Scientist: A binder for this site has to cover oily side chains while satisfying the polar groups scattered among them, across helices, strands and loops. The target is a YraN family protein from Litorivivens sp., and the binder is a nanobody.

Target sequence: MARKVRIISRNFRSRFGEIDLIGYHRQELVFFEVRFRRHQHYGGAAMSVDRRKQQRLLKTAQFYLTANPDAQTKPCRFDVLAITLDNSQLEYTWYKAAFTATDIYPDAF

Starting nanobody: EVQLVESGGGLVQPGGSLRLSCAASGGTIFGSRVGWFRQAPGKEREFVAAILLSFRYTAYADSVKGRFTISADNSKNTAYLQMNSLKPEDTAVYYCAKATIYNPADWGQGTLVTVSS

Computed backbone of the complex, before any changes:
């Protein structure tokens, strides 16, 4: 793997939810959803984060940014990291920018 | 106490352009949703555009997609609405709003945009 992520927080919790990992990749602050799988599946729907989970992740990420002003200098994104344990070996699949909030709720105003 | 001041409204011909600004004071717009809403006489206030600054997520009402662009400059604590290809139907008072996950929105006083020949 050519580039590493510098992890800065693990299991960050808020009253809205939890973010598994937070780290820097190049010039971006990345919020990771980590998923463990017993067997390899083809991607698609199995890697989707449903809308409720997306909302909770977004609120928790915003809480993190409010509590950590030094993180405010870099653009942010959400990734999914799928980890499969197959024959006692860990396999990683990294889905960059796995979702974006497609709706910024007008009702949040 | 956060205060929002809109500017940049005025009279413009159909097909023209305007850029609205929303300057915030008393609090940062970082980590907030910042949005533009508009209200024409006799109508309910309607959503125009919003941005979530840290993620650079944007949303637009269908009636303005492709014509309007929302942006922000964190260093100036200011959000912008670039309005191109303006139509008479865009005539309204435009309001800036800022919301967090904890608080109701703060609203500006509005800036009038008139699109007329």
């Amino acid at each position: 793997m050519a580039r590493k992520v510098r992890i800065i927080s693990r299991n960050f919790r808020s009253r809205f939810g939890e973010i598994d990992l937070i780290g820097y990749h190049r010039q971006e602050l990345v919020f990771f959803e980590v998923r463990f799988r017993r067997h390899q599946h083809y991607g698609g729907a199995a890697m989707s984060v449903d809308r409720r989970k997306q909302q909770r992740l977004l609120k928790t990420a915003q809480f993190y940014l409010t509590a950590n002003p030094d993180a405010q200098t870099k653009p942010c994104r959400f990734d999914v990291l799928a980890i499969t344990l197959d024959n006692s070996q860990l396999e990683y699949t990294w889905y960059k920018a796995a979702f974006t909030a497609t709706d910024i709720y007008p009702d949040a105003f | 106490e956060v205060q929002l001041v809109e500017s940049g409204g005025g009279l413009v011909q159909p097909g023209g352009s305007l850029r609205l600004s929303c300057a915030a004071s008393g609090g940062t717009i970082f980590g907030s949703r910042v949005g533009w809403f508009r209200q024409a006489p006799g109508k309910e206030r309607e959503f125009v555009a919003a941005i979530l600054l840290s993620f650079r997520y944007t949303a637009y009402a269908d009636s303005v997609k492709g014509r309007f662009t929302i942006s922000a400059d964190n260093s100036k604590n200011t959000a912008y609405l670039q309005m191109n290809s303006l139509k008479p139907e865009d005539t309204a008072v435009y309001y800036c709003a800022k919301a967090t996950i904890y608080n109701p929105a703060d609203w500006g006083q509005g800036t009038l945009v008139t699109v007329s020949s």

Colleague: Every structure and outcome here is a computed prediction, with no laboratory measurement behind it. Numbering runs sequentially along each chain, not by an antibody scheme. Replacements are always in the binder, and each variant is built on and compared with the incumbent, the best design so far.

Scientist: Take S54K+R56L+A99Y. In CDR2, Ser54 makes a backbone-to-backbone hydrogen bond with target Cys76, and Arg56 rests on target Pro75. In CDR3, Ala99 touches target Phe109. Is predicted binding unchanged?

Colleague: No, it falls sharply, and no reliable pose emerges. Lysine and tyrosine may be too bulky where small residues sit close to the target.

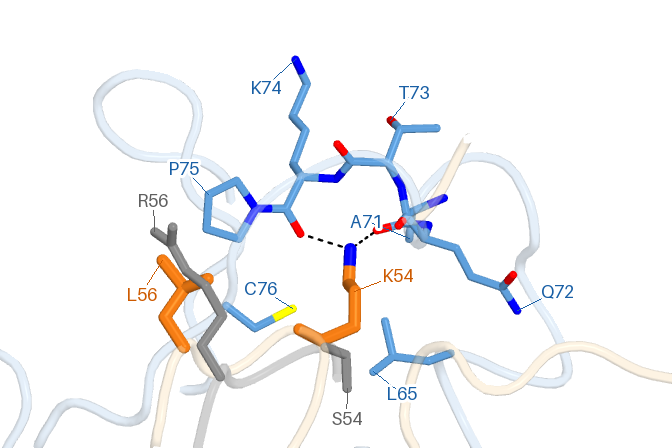
S54K and R56L near target Pro75 and Cys76, with old side chains gray, new ones orange and target residues blue. Each close-up shows one of several predicted models, with close polar atoms joined by dashes; a bond that most other predictions lack is treated as absent in the text.

Scientist: In CDR2, Ala50 contacts target Ile104 and Phe109, Leu52 target Leu58 and Gln62, and Ala59 target Ile104. Would A50W+L52A+A59V be expected to mature affinity?

Colleague: No, it erodes predicted affinity badly, leaving the placement uncertain. Tryptophan could crowd one hydrophobic contact while alanine hollows out another.

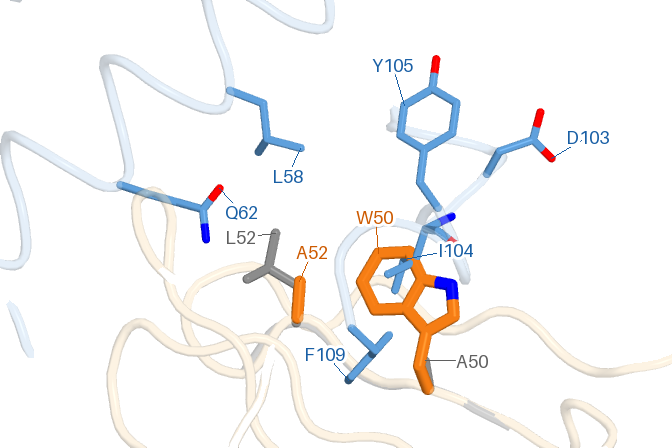
A50W and L52A overlaid on the earlier pose, near target Leu58, Ile104 and Phe109.

Scientist: CDR1's Phe30 lies on target Gln72, and CDR3's Tyr102 on target Arg15, Phe16 and Phe63. CDR2's Phe55 nestles among target Phe31, Leu58, Ala61, Cys76, Arg77 and Phe78. Does F30N+F55M+Y102I lose predicted affinity?

Colleague: Yes, a great deal, with no trustworthy complex. Three aromatic rings go at once, so lost packing is plausible, but I cannot apportion the blame.

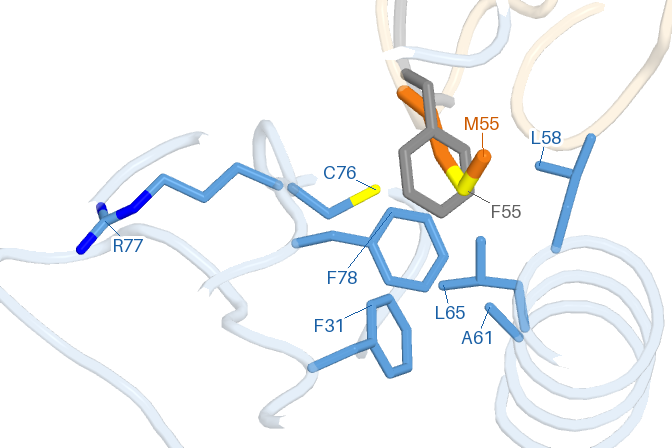
F55M among target Phe31, Leu58, Ala61 and Phe78.

Scientist: F55L+Y57I changes that same Phe55, along with CDR2's Tyr57, which lies against target Thr100 and Ala101. Does modelled binding stay the same?

Colleague: No, it goes down, and the pose is unresolved. Both replacements are hydrophobic, which suggests that oiliness alone cannot substitute for broad, flat rings.

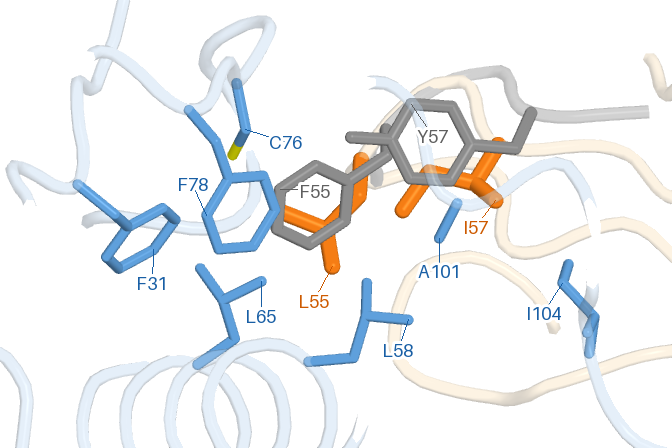
F55L and Y57I beside target Leu58, Phe78 and Ala101.

Scientist: V34Y+F55M alters CDR1's Val34, which only grazes target Phe109, and Phe55 in its pocket. Would that count as maturation?

Colleague: No, predicted affinity declines, without a dependable pose. Flexible methionine may fill the pocket poorly, or tyrosine may disturb the nanobody's own packing.

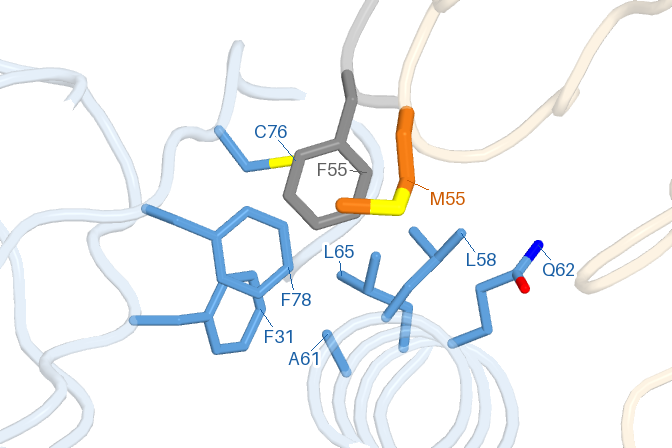
F55M near target Phe31, Leu58 and Leu65.

Scientist: CDR1's Gly35 also just brushes target Phe109. Does G35I+F55I+Y57N, which again changes the two CDR2 rings, cost affinity?

Colleague: Yes, the predicted loss is large, and the binder finds no convincing position. Besides removing the rings, it adds bulk where glycine may leave little room.

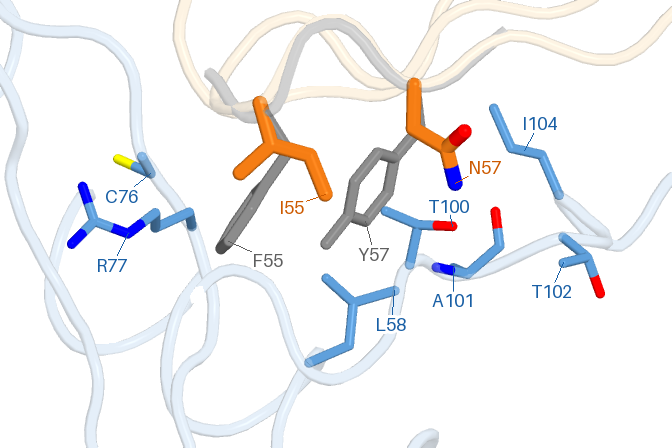
F55I and Y57N overlaid on the earlier pose, near target Leu58, Cys76 and Ala101.

Scientist: S54H+Y57V changes the residues facing target Cys76 and Ala101. Does it leave binding unchanged?

Colleague: No, computed binding weakens, and the arrangement is uncertain. Histidine might hinder the close approach of the backbones, while valine offers less surface than tyrosine.

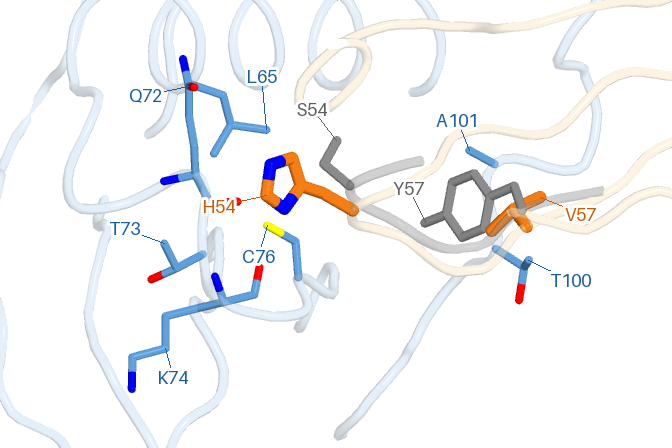
S54H and Y57V near target Cys76, Thr100 and Ala101.

Scientist: Leu52 touches target Leu58 and Gln62, its neighbor Leu53 has no steady partner, and CDR3's Ile101 meets target Phe16, Lys59 and Phe63. Would L52M+L53W+I101L mature affinity?

Colleague: Yes, predicted affinity rises, and this becomes the incumbent. Met52 packs against target Tyr105, and Trp53 covers target Thr73, Lys74 and Pro75. Leu101 contacts target Leu58, Lys59 and Tyr105, with a backbone hydrogen bond to target Gln62.

The pose shifts too: binder Thr28 hydrogen-bonds to target Gln72 and binder Arg56 forms a salt bridge with target Glu28, while binder Arg33 loses its bond to target Gln62. Tryptophan's new contact surface plausibly helps, but the three replacements share the credit.

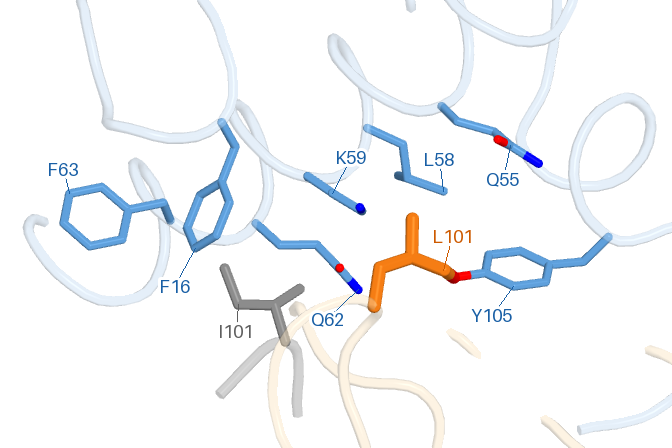
I101L beside target Leu58, Lys59, Gln62 and Tyr105.

Scientist: CDR1's Ser32 barely reaches target Gln62, and Trp53 now lies over the target's Thr73 to Pro75. Does S32D+W53M lose affinity?

Colleague: Yes, heavily in the prediction, with no settled pose. Methionine lacks tryptophan's broad face, and aspartate may be costly to bury.

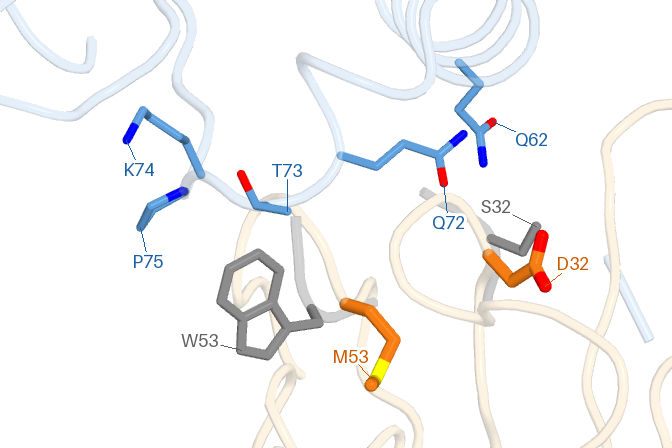
W53M and S32D near target Gln62, Lys74 and Pro75.

Scientist: CDR1's Arg33 rests against target Tyr105 and Phe109, and Phe55's pocket now includes target Leu65. Does R33G+F55D leave modelled binding intact?

Colleague: No, it drops steeply, and no credible complex forms. Glycine removes the packing side chain, and a charged aspartate probably suits the oily pocket badly.

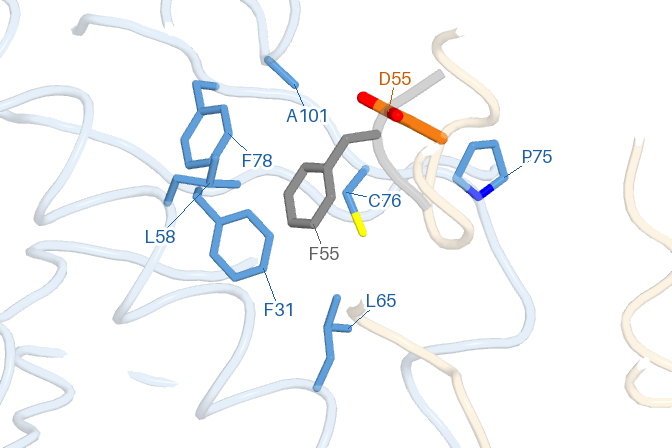
F55D overlaid on the earlier pose, among target Phe31, Leu58, Leu65 and Phe78.

Scientist: Leu101 sits against target Leu58, Lys59 and Tyr105 and bonds to target Gln62. Tyr102 touches target Phe16, Gln62 and Phe63 and hydrogen-bonds to target Thr66. Is L101I+Y102F a maturing change?

Colleague: No, predicted affinity erodes greatly. Ile101 touches target Phe16 and Gln62 but loses the backbone bond. Phe102 packs against target Arg15, Phe63 and Thr66, with no hydroxyl for bonding. CDR1 also loses hydrogen bonds to target Gln62 and Gln72, so these modest changes seem to unsettle the wider interface.

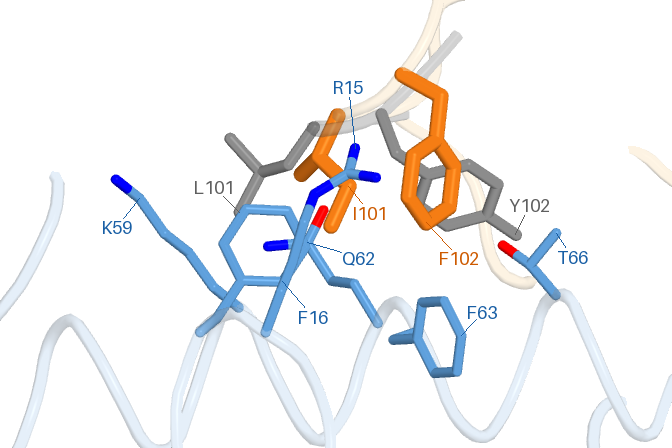
L101I and Y102F near target Phe16, Gln62 and Thr66, with the old binder overlaid on the new pose.

Scientist: Phe30 now only skims target Gln72, and the backbone of CDR1's Gly31 hydrogen-bonds to target Gln62. Does F30V+G31Q lose affinity?

Colleague: No, it gains predicted affinity and takes over as incumbent. Val30 packs against target Gln72. Gln31 keeps the backbone bond, leans on target Leu65 and hydrogen-bonds to target Thr66. Its side chain likely exploits helix surface that glycine cannot reach, though valine may contribute too.

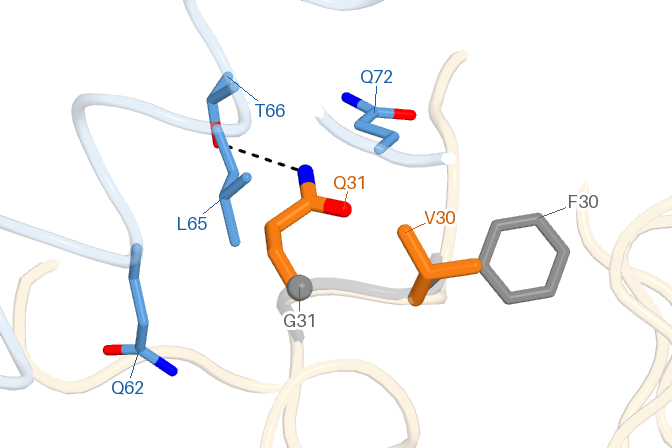
G31Q and F30V beside target Gln62, Leu65, Thr66 and Gln72.

Scientist: V30G+V34T+S54T changes the residues that touch target Gln72, graze target Phe109 and bond to target Cys76, respectively. Is binding unchanged?

Colleague: No, the prediction is far weaker. Gly30 has no steady contact, Thr34 still grazes Phe109, and Thr54 keeps the backbone bond while packing on Cys76. Lost packing at binder position 30 may matter, but the contacts hardly explain so large a drop.

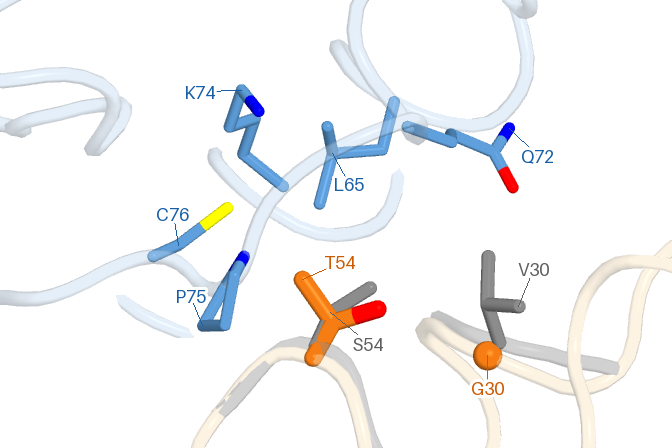
S54T and V30G near target Gln72 and Cys76.

Scientist: Trp53 covers the target's Pro75 region, while Leu101 and Tyr102 lie against the target helix carrying Lys59 and Gln62. Would W53T+L101S+Y102K mature affinity?

Colleague: No, predicted affinity collapses, and the pose is undetermined. Small or charged polar replacements probably surrender too much hydrophobic contact.

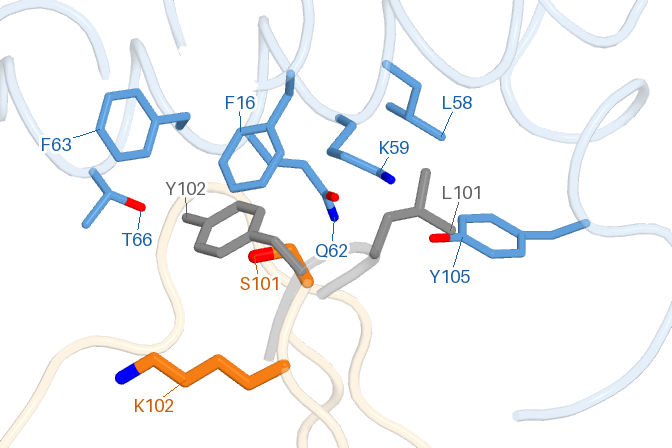
Y102K and L101S overlaid on the earlier pose, near target Phe16, Lys59 and Phe63.

Scientist: Ser32 scarcely meets target Gln62, Arg56 pairs with target Glu28 and touches target Pro75, and CDR3's Pro104 has no steady partner. Does S32T+R56K+P104G lose affinity?

Colleague: No, predicted affinity improves, making this the incumbent. Lys56 keeps the salt bridge and the Pro75 contact, Thr32 remains marginal, and Gly104 has no steady partner either. Elsewhere, binder Ala50 regains target Phe109, binder Phe55 picks up target Phe31, and binder Leu101 trades target Leu58 and Lys59 for Phe16. The replaced residues' contacts don't explain the gain; perhaps glycine lets CDR3 settle differently.

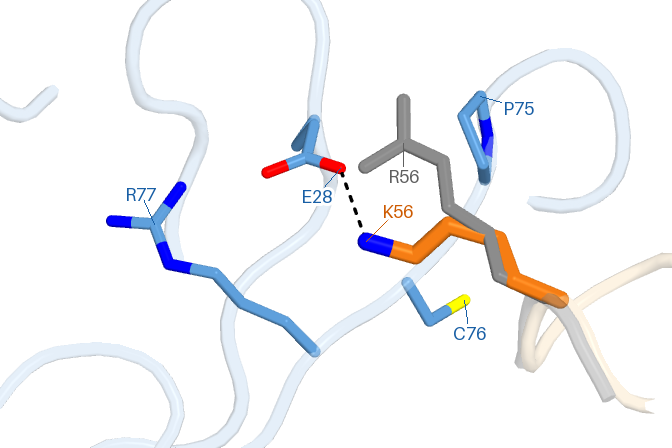
R56K near target Glu28 and Pro75.

Scientist: Val34 still brushes target Phe109, and Ser54 bonds to target Cys76. Tyr57 now contacts target Ala101, Thr102 and Tyr105 and hydrogen-bonds to the backbone of target Tyr105 and Asp107. Does V34L+S54R+Y57Q leave binding unchanged?

Colleague: No, computed binding falls a long way, with no reliable placement. Arginine may crowd the backbone pairing, and glutamine probably cannot match tyrosine's combination of ring and hydroxyl.

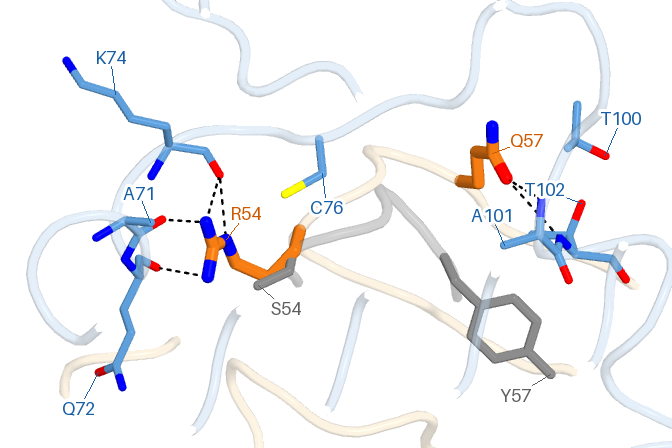
S54R and Y57Q near target Cys76, Ala101 and Thr102.

Scientist: S54Y+Y102I changes that serine and Tyr102, now resting on target Arg15 and Phe16. Would it be considered maturation?

Colleague: No, predicted affinity erodes severely, and the pose is unclear. Either crowding near target Cys76 or losing the ring beside target Phe16 could be responsible.

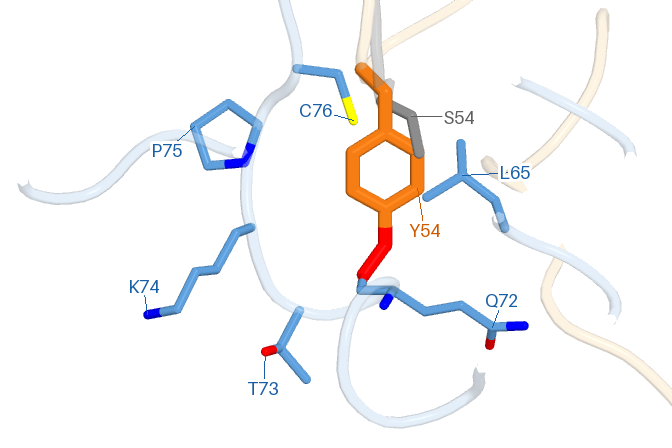
S54Y near target Lys74, Pro75 and Cys76.

Scientist: Val30 touches target Gln72, Val34 skims target Phe109, and CDR3's Asn103 hydrogen-bonds to target Lys59. Does V30N+V34Y+N103Q give up affinity?

Colleague: Yes, the predicted loss is large, with no dependable complex. Asn30 and Tyr34 each appear in an earlier weakened variant, so both are suspects, though the longer Gln103 might also misplace its amide.

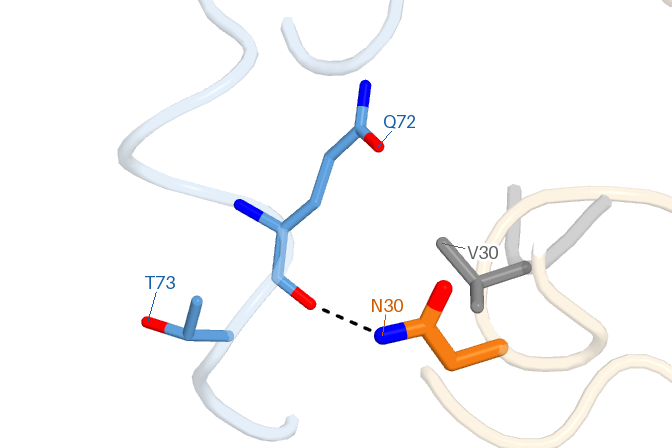
V30N beside target Gln72 and Thr73.

Scientist: Gln31 engages target Gln62, Leu65 and Thr66, Trp53 covers target Thr73 to Pro75, and Lys56 pairs with target Glu28. Is binding unchanged by Q31Y+W53D+K56Y?

Colleague: No, it is predicted to weaken. Tyr31 keeps both hydrogen bonds and adds packing, but Asp53 has no steady contact, and Tyr56 offers Glu28 a hydrogen bond instead of a salt bridge. Binder Val30 and Phe55 also shed contacts. The losses likely outweigh what Tyr31 adds.

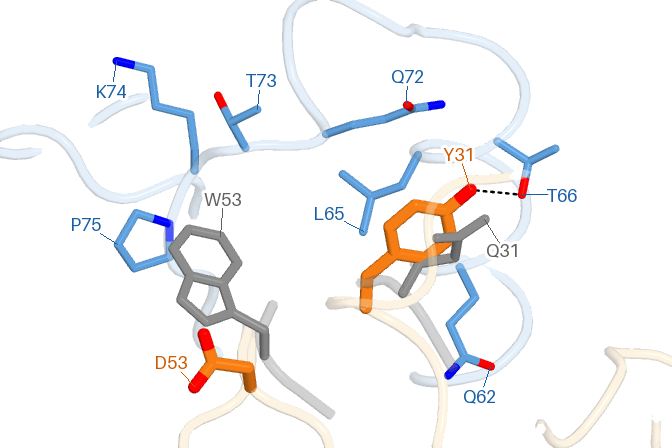
Q31Y and W53D near target Gln62, Thr66 and Pro75.

Scientist: Which design comes out best overall?

Colleague: The one combining L52M+L53W+I101L, F30V+G31Q and S32T+R56K+P104G. Its interface is confidently modelled, and it is predicted to bind far better than the start.

Final nanobody: EVQLVESGGGLVQPGGSLRLSCAASGGTIVQTRVGWFRQAPGKEREFVAAIMWSFKYTAYADSVKGRFTISADNSKNTAYLQMNSLKPEDTAVYYCAKATLYNGADWGQGTLVTVSS

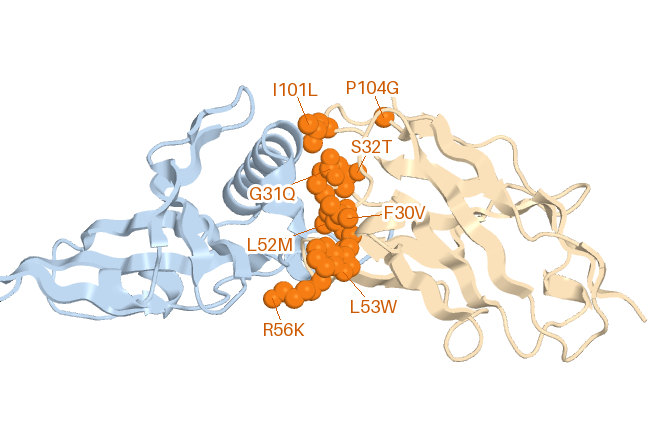
The final complex, with the target pale blue, the binder pale orange and side chains that differ from the start as orange spheres.

Scientist: So what does this target want from a binder?

Colleague: The replacements come in groups, so individual preferences are inferred. In CDR2, the predictions favor Phe55 in the hydrophobic pocket between the target's helix and strands, Trp53 over target Pro75, and Met52 against target Leu58 and Tyr105. They also favor a small serine at 54 for backbone pairing with target Cys76, a positive charge at 56 for target Glu28, and Tyr57 for both packing and hydrogen bonding.

In CDR1, they favor compact Val30 against target Gln72, Gln31 reaching target Thr66, and Arg33 on target Tyr105 and Phe109. In CDR3, they favor Leu101 and Tyr102 around target Phe16, with Asn103 bonding to target Lys59.

They argue against removing the binder's rings at 53, 55, 57 and 102, putting aspartate on hydrophobic patches, or adding bulk at 54 and at the small binder residues facing target Phe109.